Nanobody mutations against the transcriptional regulator SinR

Target, the HTH-type transcriptional regulator SinR from Burkholderiales (possibly a single domain of it): MRGALPLQLVEVQFLAGERVAYDTGARENEVWQQIWVIDGTIEVTLGNVAWRLDTGDCLAMRLDQPIGFHNPTPATARYLVGLVTLPFVAARRTP

Starting nanobody (VHH), numbered sequentially along the chain: DVQLQASGGGSVQAGGSLRLSCVASQNIEDFTEVGWYRQVPGSQRERVALINEDGILFAGSVEGRFTISRDNAKNSIYLQMNNLKPEDSAVYYCRAKNDDDYWGQGTQVTVSS

Folding the sequences together gives this model.
Amino acid sequence: MRGALPLQLVEVQFLAGERVAYDTGARENEVWQQIWVIDGTIEVTLGNVAWRLDTGDCLAMRLDQPIGFHNPTPATARYLVGLVTLPFVAARRTP
Amino acid sequence: DVQLQASGGGSVQAGGSLRLSCVASQNIEDFTEVGWYRQVPGSQRERVALINEDGILFAGSVEGRFTISRDNAKNSIYLQMNNLKPEDSAVYYCRAKNDDDYWGQGTQVTVSS
């Protein structure tokens, strides 16, 4: 049902020591992200703010800045990412 | 001298709800991190929920059951606890952090089965 719904759900296996960064800053669209750590540890950076997530932790955030992921441990981490892109909604001047 | 006053604890049956409040003696917008921790005797304090301008973090054990919010006009932080379980019994502490680290005095939550 992917593509027909506003929610994208992805499971990620993140190798030990890996670091990735994404340019996900939205201009007019709002993207909301929720991360659930299934196993292991990840560090999530949004702009200059870092969050450490351990197994079981859940982080909800609005993606309006570049985001980084880092696995600072010697073990593979697994996590789920839910993404919702909100439709464009302009200020309305309806009769 | 920053003070945090926690309240709202009490005794409740499993499945019940409680709302914790924490009032800061100064503007909570001055802190980069505010939230709630809990402690069972003999254990270290554990993170329950944090909130800042960018997001909200919950421990997996409370996700979906607890809600955190703040009211900057009232210098207050709230923790709404629903569907409480005996495992949630603990002393709950609010925390506010900037360059320094401040803790409230704690409020006891007791959940009976």

All structures and binding outcomes here were predicted by computer, and none was measured.

Design 1. The mutation L50V shortened Leu50, a CDR2 residue that had no consistent contact with the target in the starting nanobody. With L50V in place, the target was predicted to be engaged worse than by the starting design, which remained the running best. The variant could not be placed reliably on the target. No known contact explained the loss, though valine branches closer to the backbone and may have disturbed the local shape of CDR2.

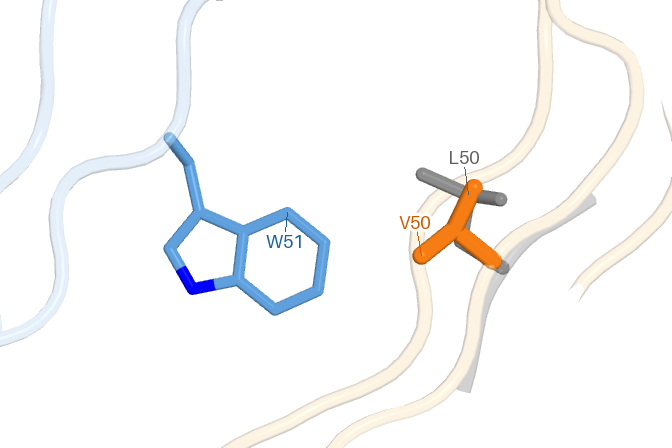
L50V beside target Trp51, with the old side chain in gray, the new one in orange and the target in blue. These views use one predicted model apiece and draw its polar contacts as dashes; the text follows the consensus of the predictions, so the two can differ.

Design 2. F58I replaced Phe58 of CDR2, whose backbone was hydrogen-bonded to that of target Cys58, in a β-strand. When F58I was introduced, the predicted verdict for binding was improvement, and this design became the running best. Ile58 made the same backbone bond, so the contacts did not account for the gain. Isoleucine favors an extended backbone and may have steadied the pairing with the target strand.

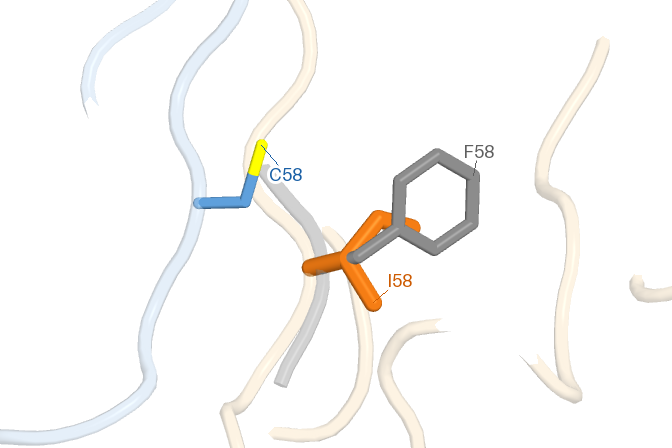
F58I next to target Cys58.

Design 3. Here L57I was examined, at a CDR2 leucine that rested against target Trp51 and Leu53. Predicted binding was greatly diminished by it, and the mutation was dropped. No dependable binding arrangement emerged. Leucine and isoleucine have the same size and similar hydrophobicity, so the fit at this spot probably depended on the shape of the side chain.

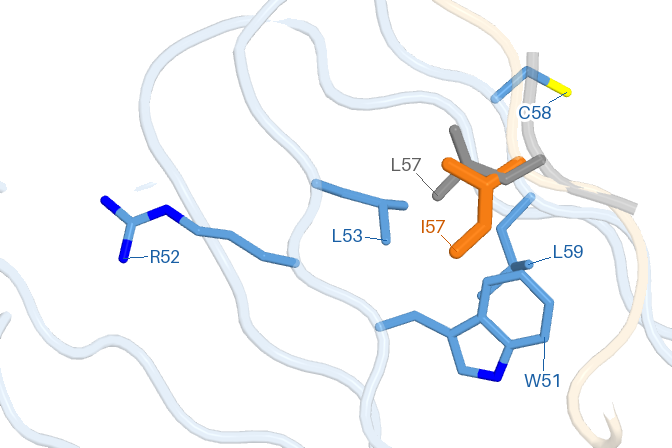
L57I laid onto the earlier design's pose, with target Trp51, Arg52, Leu53, Cys58 and Leu59.

Design 4. D54R reversed the charge of Asp54 in CDR2. The aspartate lay against target Leu46, paired its backbone with target Arg62 and hydrogen-bonded to target Gln65, while sitting close to the like charge of target Asp64. With D54R, predicted binding came out stronger than for the running best, and the mutation was carried forward alongside F58I. Arg54 preserved the contacts with Leu46, Arg62 and Gln65, and also leaned against Gln65. The gain likely came from removing the repulsion and giving this acidic target loop a long, positive neighbor.

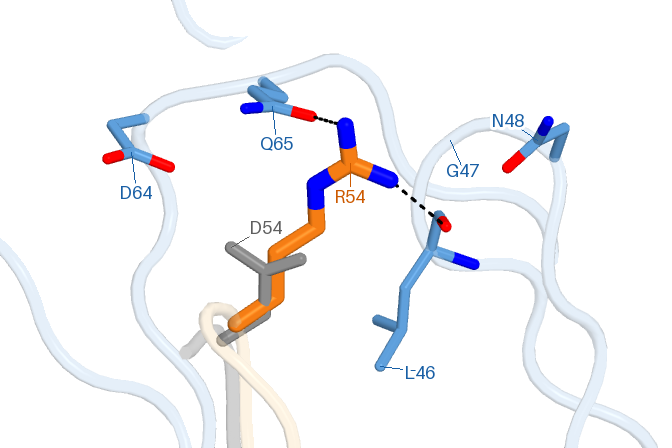
D54R among target Leu46, Gly47, Asn48, Asp64 and Gln65.

Design 5. E33R reversed the charge of Glu33 in CDR1, which formed a hydrogen bond to target Trp51. With E33R in place, the target was predicted to be engaged far worse than by the running best, which stood. Arg33 bonded to the backbone of target Ala50 instead, and binder Thr32 settled against target Val49. Glutamate can accept a hydrogen bond from the tryptophan ring NH and an arginine side chain cannot, so the new contacts were probably a poor exchange.

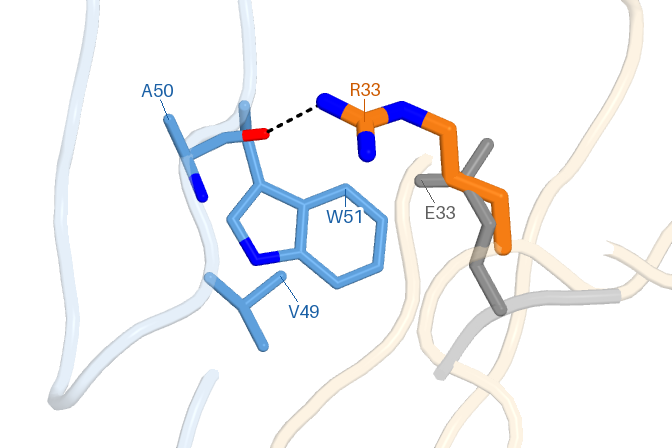
E33R with target Val49, Ala50 and Trp51.

Design 6. L57F put an aromatic ring in place of binder Leu57, the residue lying on target Trp51 and Leu53. Once L57F was introduced, the predicted verdict was severe impairment, and leucine was kept. The position of the nanobody on the target became uncertain. Together with the isoleucine result, this suggested a hydrophobic patch that suited leucine's outline and did not readily take a different one.

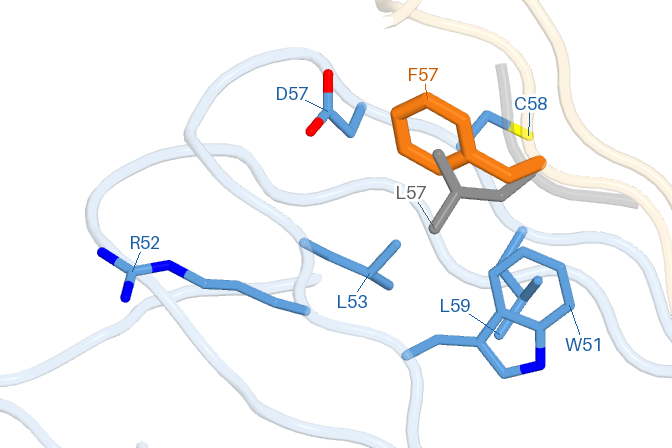
L57F with target Trp51, Arg52, Leu53, Asp57, Cys58 and Leu59.

Design 7. Here L50V was examined on the running best carrying F58I and D54R, in which binder Leu50 did touch target Trp51. Predicted binding was sharply diminished by it, and it was not retained. Again no trustworthy placement was found. The shorter, β-branched valine may have failed to reach the tryptophan, although design 1 hinted that the leucine mattered even without that contact.

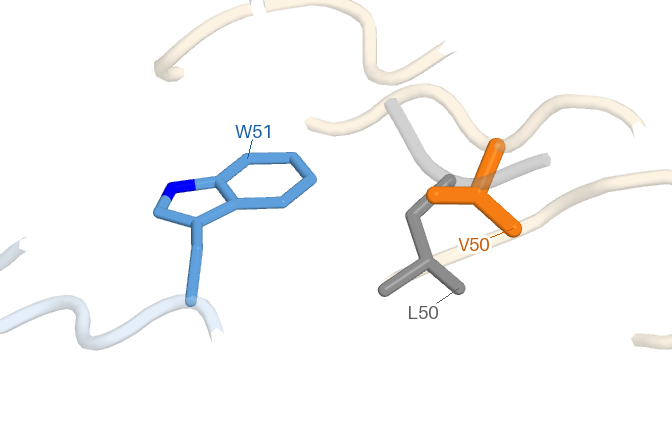
L50V in the F58I and D54R background, near target Trp51.

Design 8. N52Y enlarged Asn52 of CDR2, another residue set against target Trp51. With N52Y, predicted binding came out far weaker than for the running best, so asparagine stayed. The modelled complex had no well-defined arrangement. Tyrosine can stack with tryptophan when there is room, but here the ring was probably too bulky for a space shared with neighboring binder side chains.

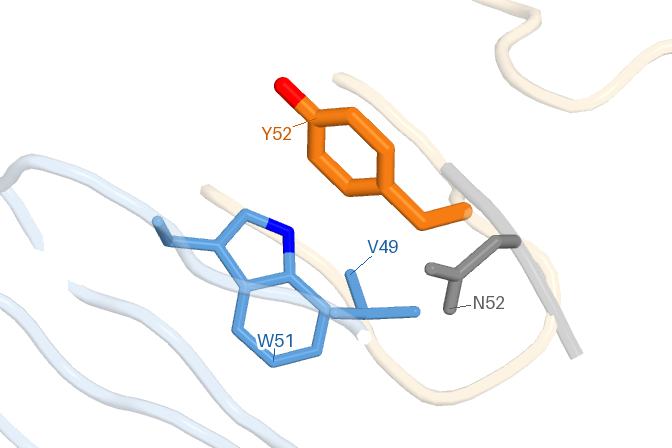
N52Y facing target Val49 and Trp51.

Design 9. T32D placed a negative charge at Thr32 of CDR1, which only grazed target Val49. With T32D in place, the target was predicted to be engaged better than by the running best, and the mutation joined F58I and D54R. Asp32 sat more firmly against Val49. That closer contact may have helped, but aspartate is not a natural partner for valine, and no new hydrogen bond or salt bridge appeared at this position to explain the gain.

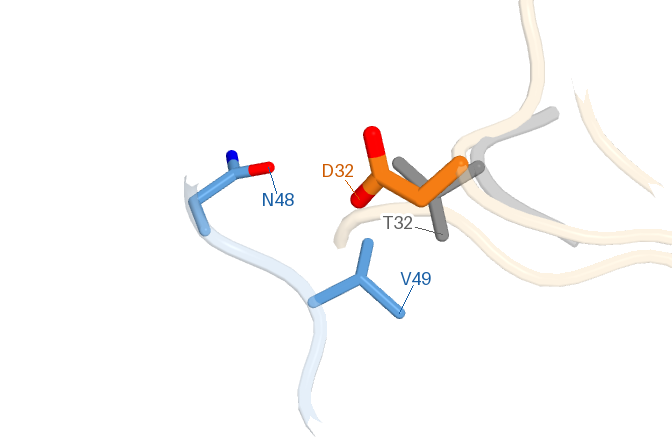
T32D beside target Asn48 and Val49.

Design 10. L50I moved the branch point of binder Leu50, which lay against target Trp51. When L50I was introduced, the predicted verdict was major impairment, and the running best was unchanged. Ile50 held no lasting contact with the target. Elsewhere, binder Leu57 picked up target Leu59, and binder Gly60 made a backbone bond with target Gly56. Since valine had also fared badly, branching next to the backbone seemed a likelier problem than size alone.

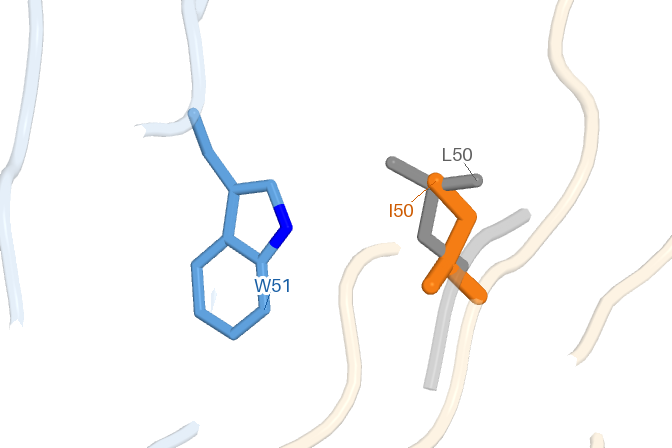
L50I next to target Trp51.

Design 11. Here L57F was examined again, now with T32D present and binder Leu57 still nestled against target Trp51 and Leu53. Predicted binding was heavily diminished by it, and it was set aside. Phe57 touched target Leu53 and Asp57 but no longer Trp51. Binder Glu33 also lost its hydrogen bond to Trp51, while binder Arg54 gained contact with target Val49. The ring apparently could not take leucine's place, and the misfit seemed to spread across the interface.

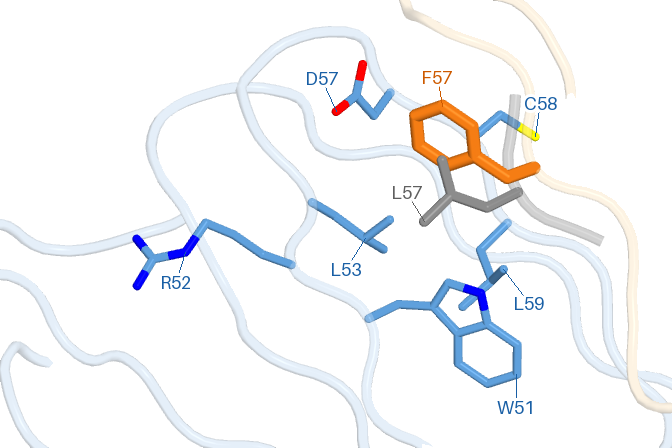
L57F in the background containing T32D, with target Trp51, Arg52, Leu53, Asp57, Cys58 and Leu59.

Design 12. I56M exchanged Ile56 of CDR2, whose backbone was paired with that of target Ala60, for a more flexible hydrophobic residue. With I56M, predicted binding came out about equal to that of the running best, which kept its place and its isoleucine. Met56 made the same backbone hydrogen bond. This position probably contributed mainly through its main chain, leaving some freedom in the side chain.

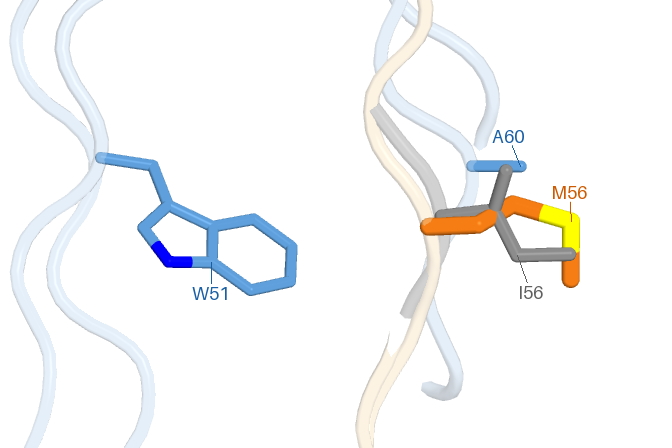
I56M near target Trp51 and Ala60.

Design 13. N52R put a long, positive side chain at binder Asn52, which was in contact with target Trp51. With N52R in place, the target was predicted to be engaged much worse than by the running best, and the mutation was discarded. Arg52 of the binder touched target Val49 and Trp51 and bonded to the backbone of target Ala50, while binder Arg54 pressed against target Asp64. However, binder Glu33 and Leu50 lost their respective hydrogen bond and packing with Trp51. As with tyrosine, extra bulk probably crowded the group of residues around the tryptophan.

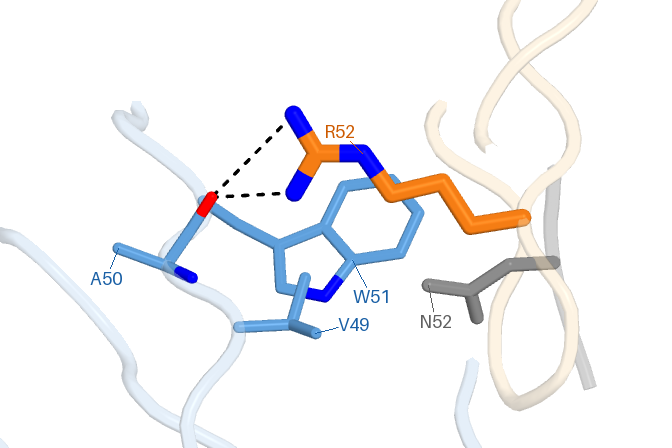
N52R with target Val49, Ala50 and Trp51.

Design 14. G55S added a small side chain to Gly55 of CDR2, which lightly brushed target Trp51, Ala60 and Met61. When G55S was introduced, the predicted verdict was impairment, and glycine was retained. Ser55 made fuller contact with Trp51 and Met61, and binder Arg54 lay against target Asp64. These added contacts did not explain the decline. Serine may have been cramped in a largely hydrophobic spot, or unable to adopt a backbone conformation open to glycine.

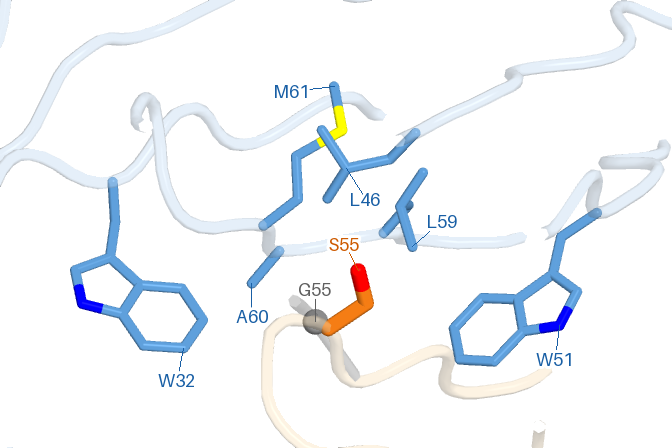
G55S among target Trp32, Leu46, Trp51, Leu59, Ala60 and Met61.

Design 15. Here R54G was examined. In the running best, binder Arg54 lay against target Leu46 and Gln65, paired backbones with target Arg62, formed a salt bridge with target Asp64 and hydrogen-bonded to both the backbone and side chain of Gln65. Predicted binding was greatly diminished by the mutation, so arginine stayed. Gly54 only skimmed target Leu46, Val49, Trp51, Ala60, Met61 and Arg62. Binder Gly60 gained a backbone bond with target Gly56, but binder Glu33 and Leu50 lost their hold on Trp51. Arginine therefore seemed to supply an anchor of its own, beyond simply removing the original negative charge.

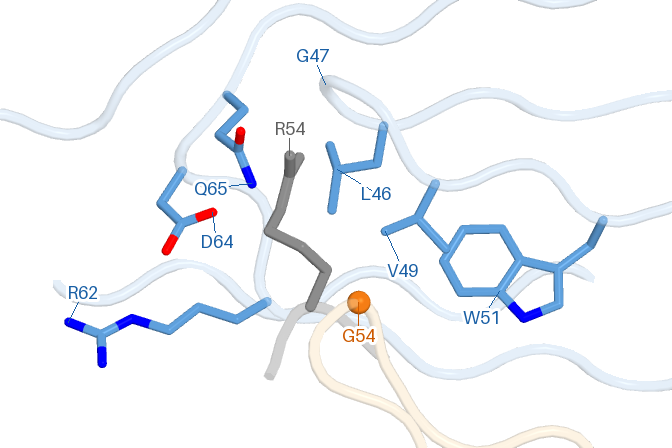
R54G with target Leu46, Gly47, Val49, Trp51, Arg62, Asp64 and Gln65.

Design 16. I58E introduced a charge at binder Ile58, whose main chain was hydrogen-bonded to that of target Cys58. With I58E, predicted binding came out far weaker than for the running best, and isoleucine was kept. The variant found no credible seat on the target. Although the bond involved only backbone atoms, the side chain appeared to matter. Glutamate is less hydrophobic and less inclined to form strands than phenylalanine or isoleucine, and may have destabilized the pairing.

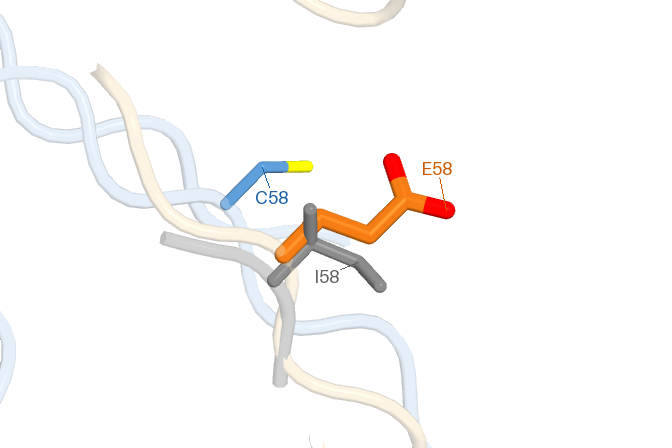
I58E beside target Cys58.

The best design overall was design 9, which carried T32D, D54R and F58I. Its predicted binding was far better than that of the starting nanobody, and its interface was modelled with confidence.

Final sequence: DVQLQASGGGSVQAGGSLRLSCVASQNIEDFDEVGWYRQVPGSQRERVALINERGILIAGSVEGRFTISRDNAKNSIYLQMNNLKPEDSAVYYCRAKNDDDYWGQGTQVTVSS

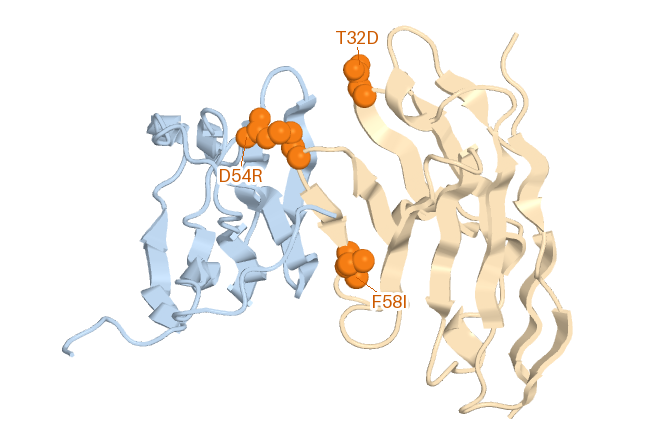
The whole final complex, with the target in pale blue, the binder in pale orange and the side chains changed by T32D, D54R and F58I as orange spheres.

The predictions favored a binder that paired its CDR2 backbone with the target strand, through binder positions 54, 56 and 58 opposite target Arg62, Ala60 and Cys58. Position 58 did best with a hydrophobic, strand-forming isoleucine, and position 56 accepted isoleucine or methionine. Two framework residues, never mutated, extended the interface. Binder Arg47 formed a salt bridge with target Asp57 and bonded to the backbone of target Arg52, and the backbone of binder Gly60 also bonded to Asp57.

Target Trp51 was the center of side-chain recognition. Around it, the predictions favored Glu33 on the binder as a hydrogen-bond acceptor, leucines at 50 and 57, a compact Asn52 and a glycine at 55. At the edges, they favored a long, positive Arg54 reaching target Asp64 and Gln65, and Asp32 against target Val49.

The changes to avoid, on these predictions, were β-branched residues at binder position 50, isoleucine or phenylalanine at 57, bulky residues at 52, arginine at 33, serine at 55, aspartate or glycine at 54, and glutamate at 58. New contacts elsewhere did not compensate in any design that lost the Glu33 or Leu50 contact with target Trp51.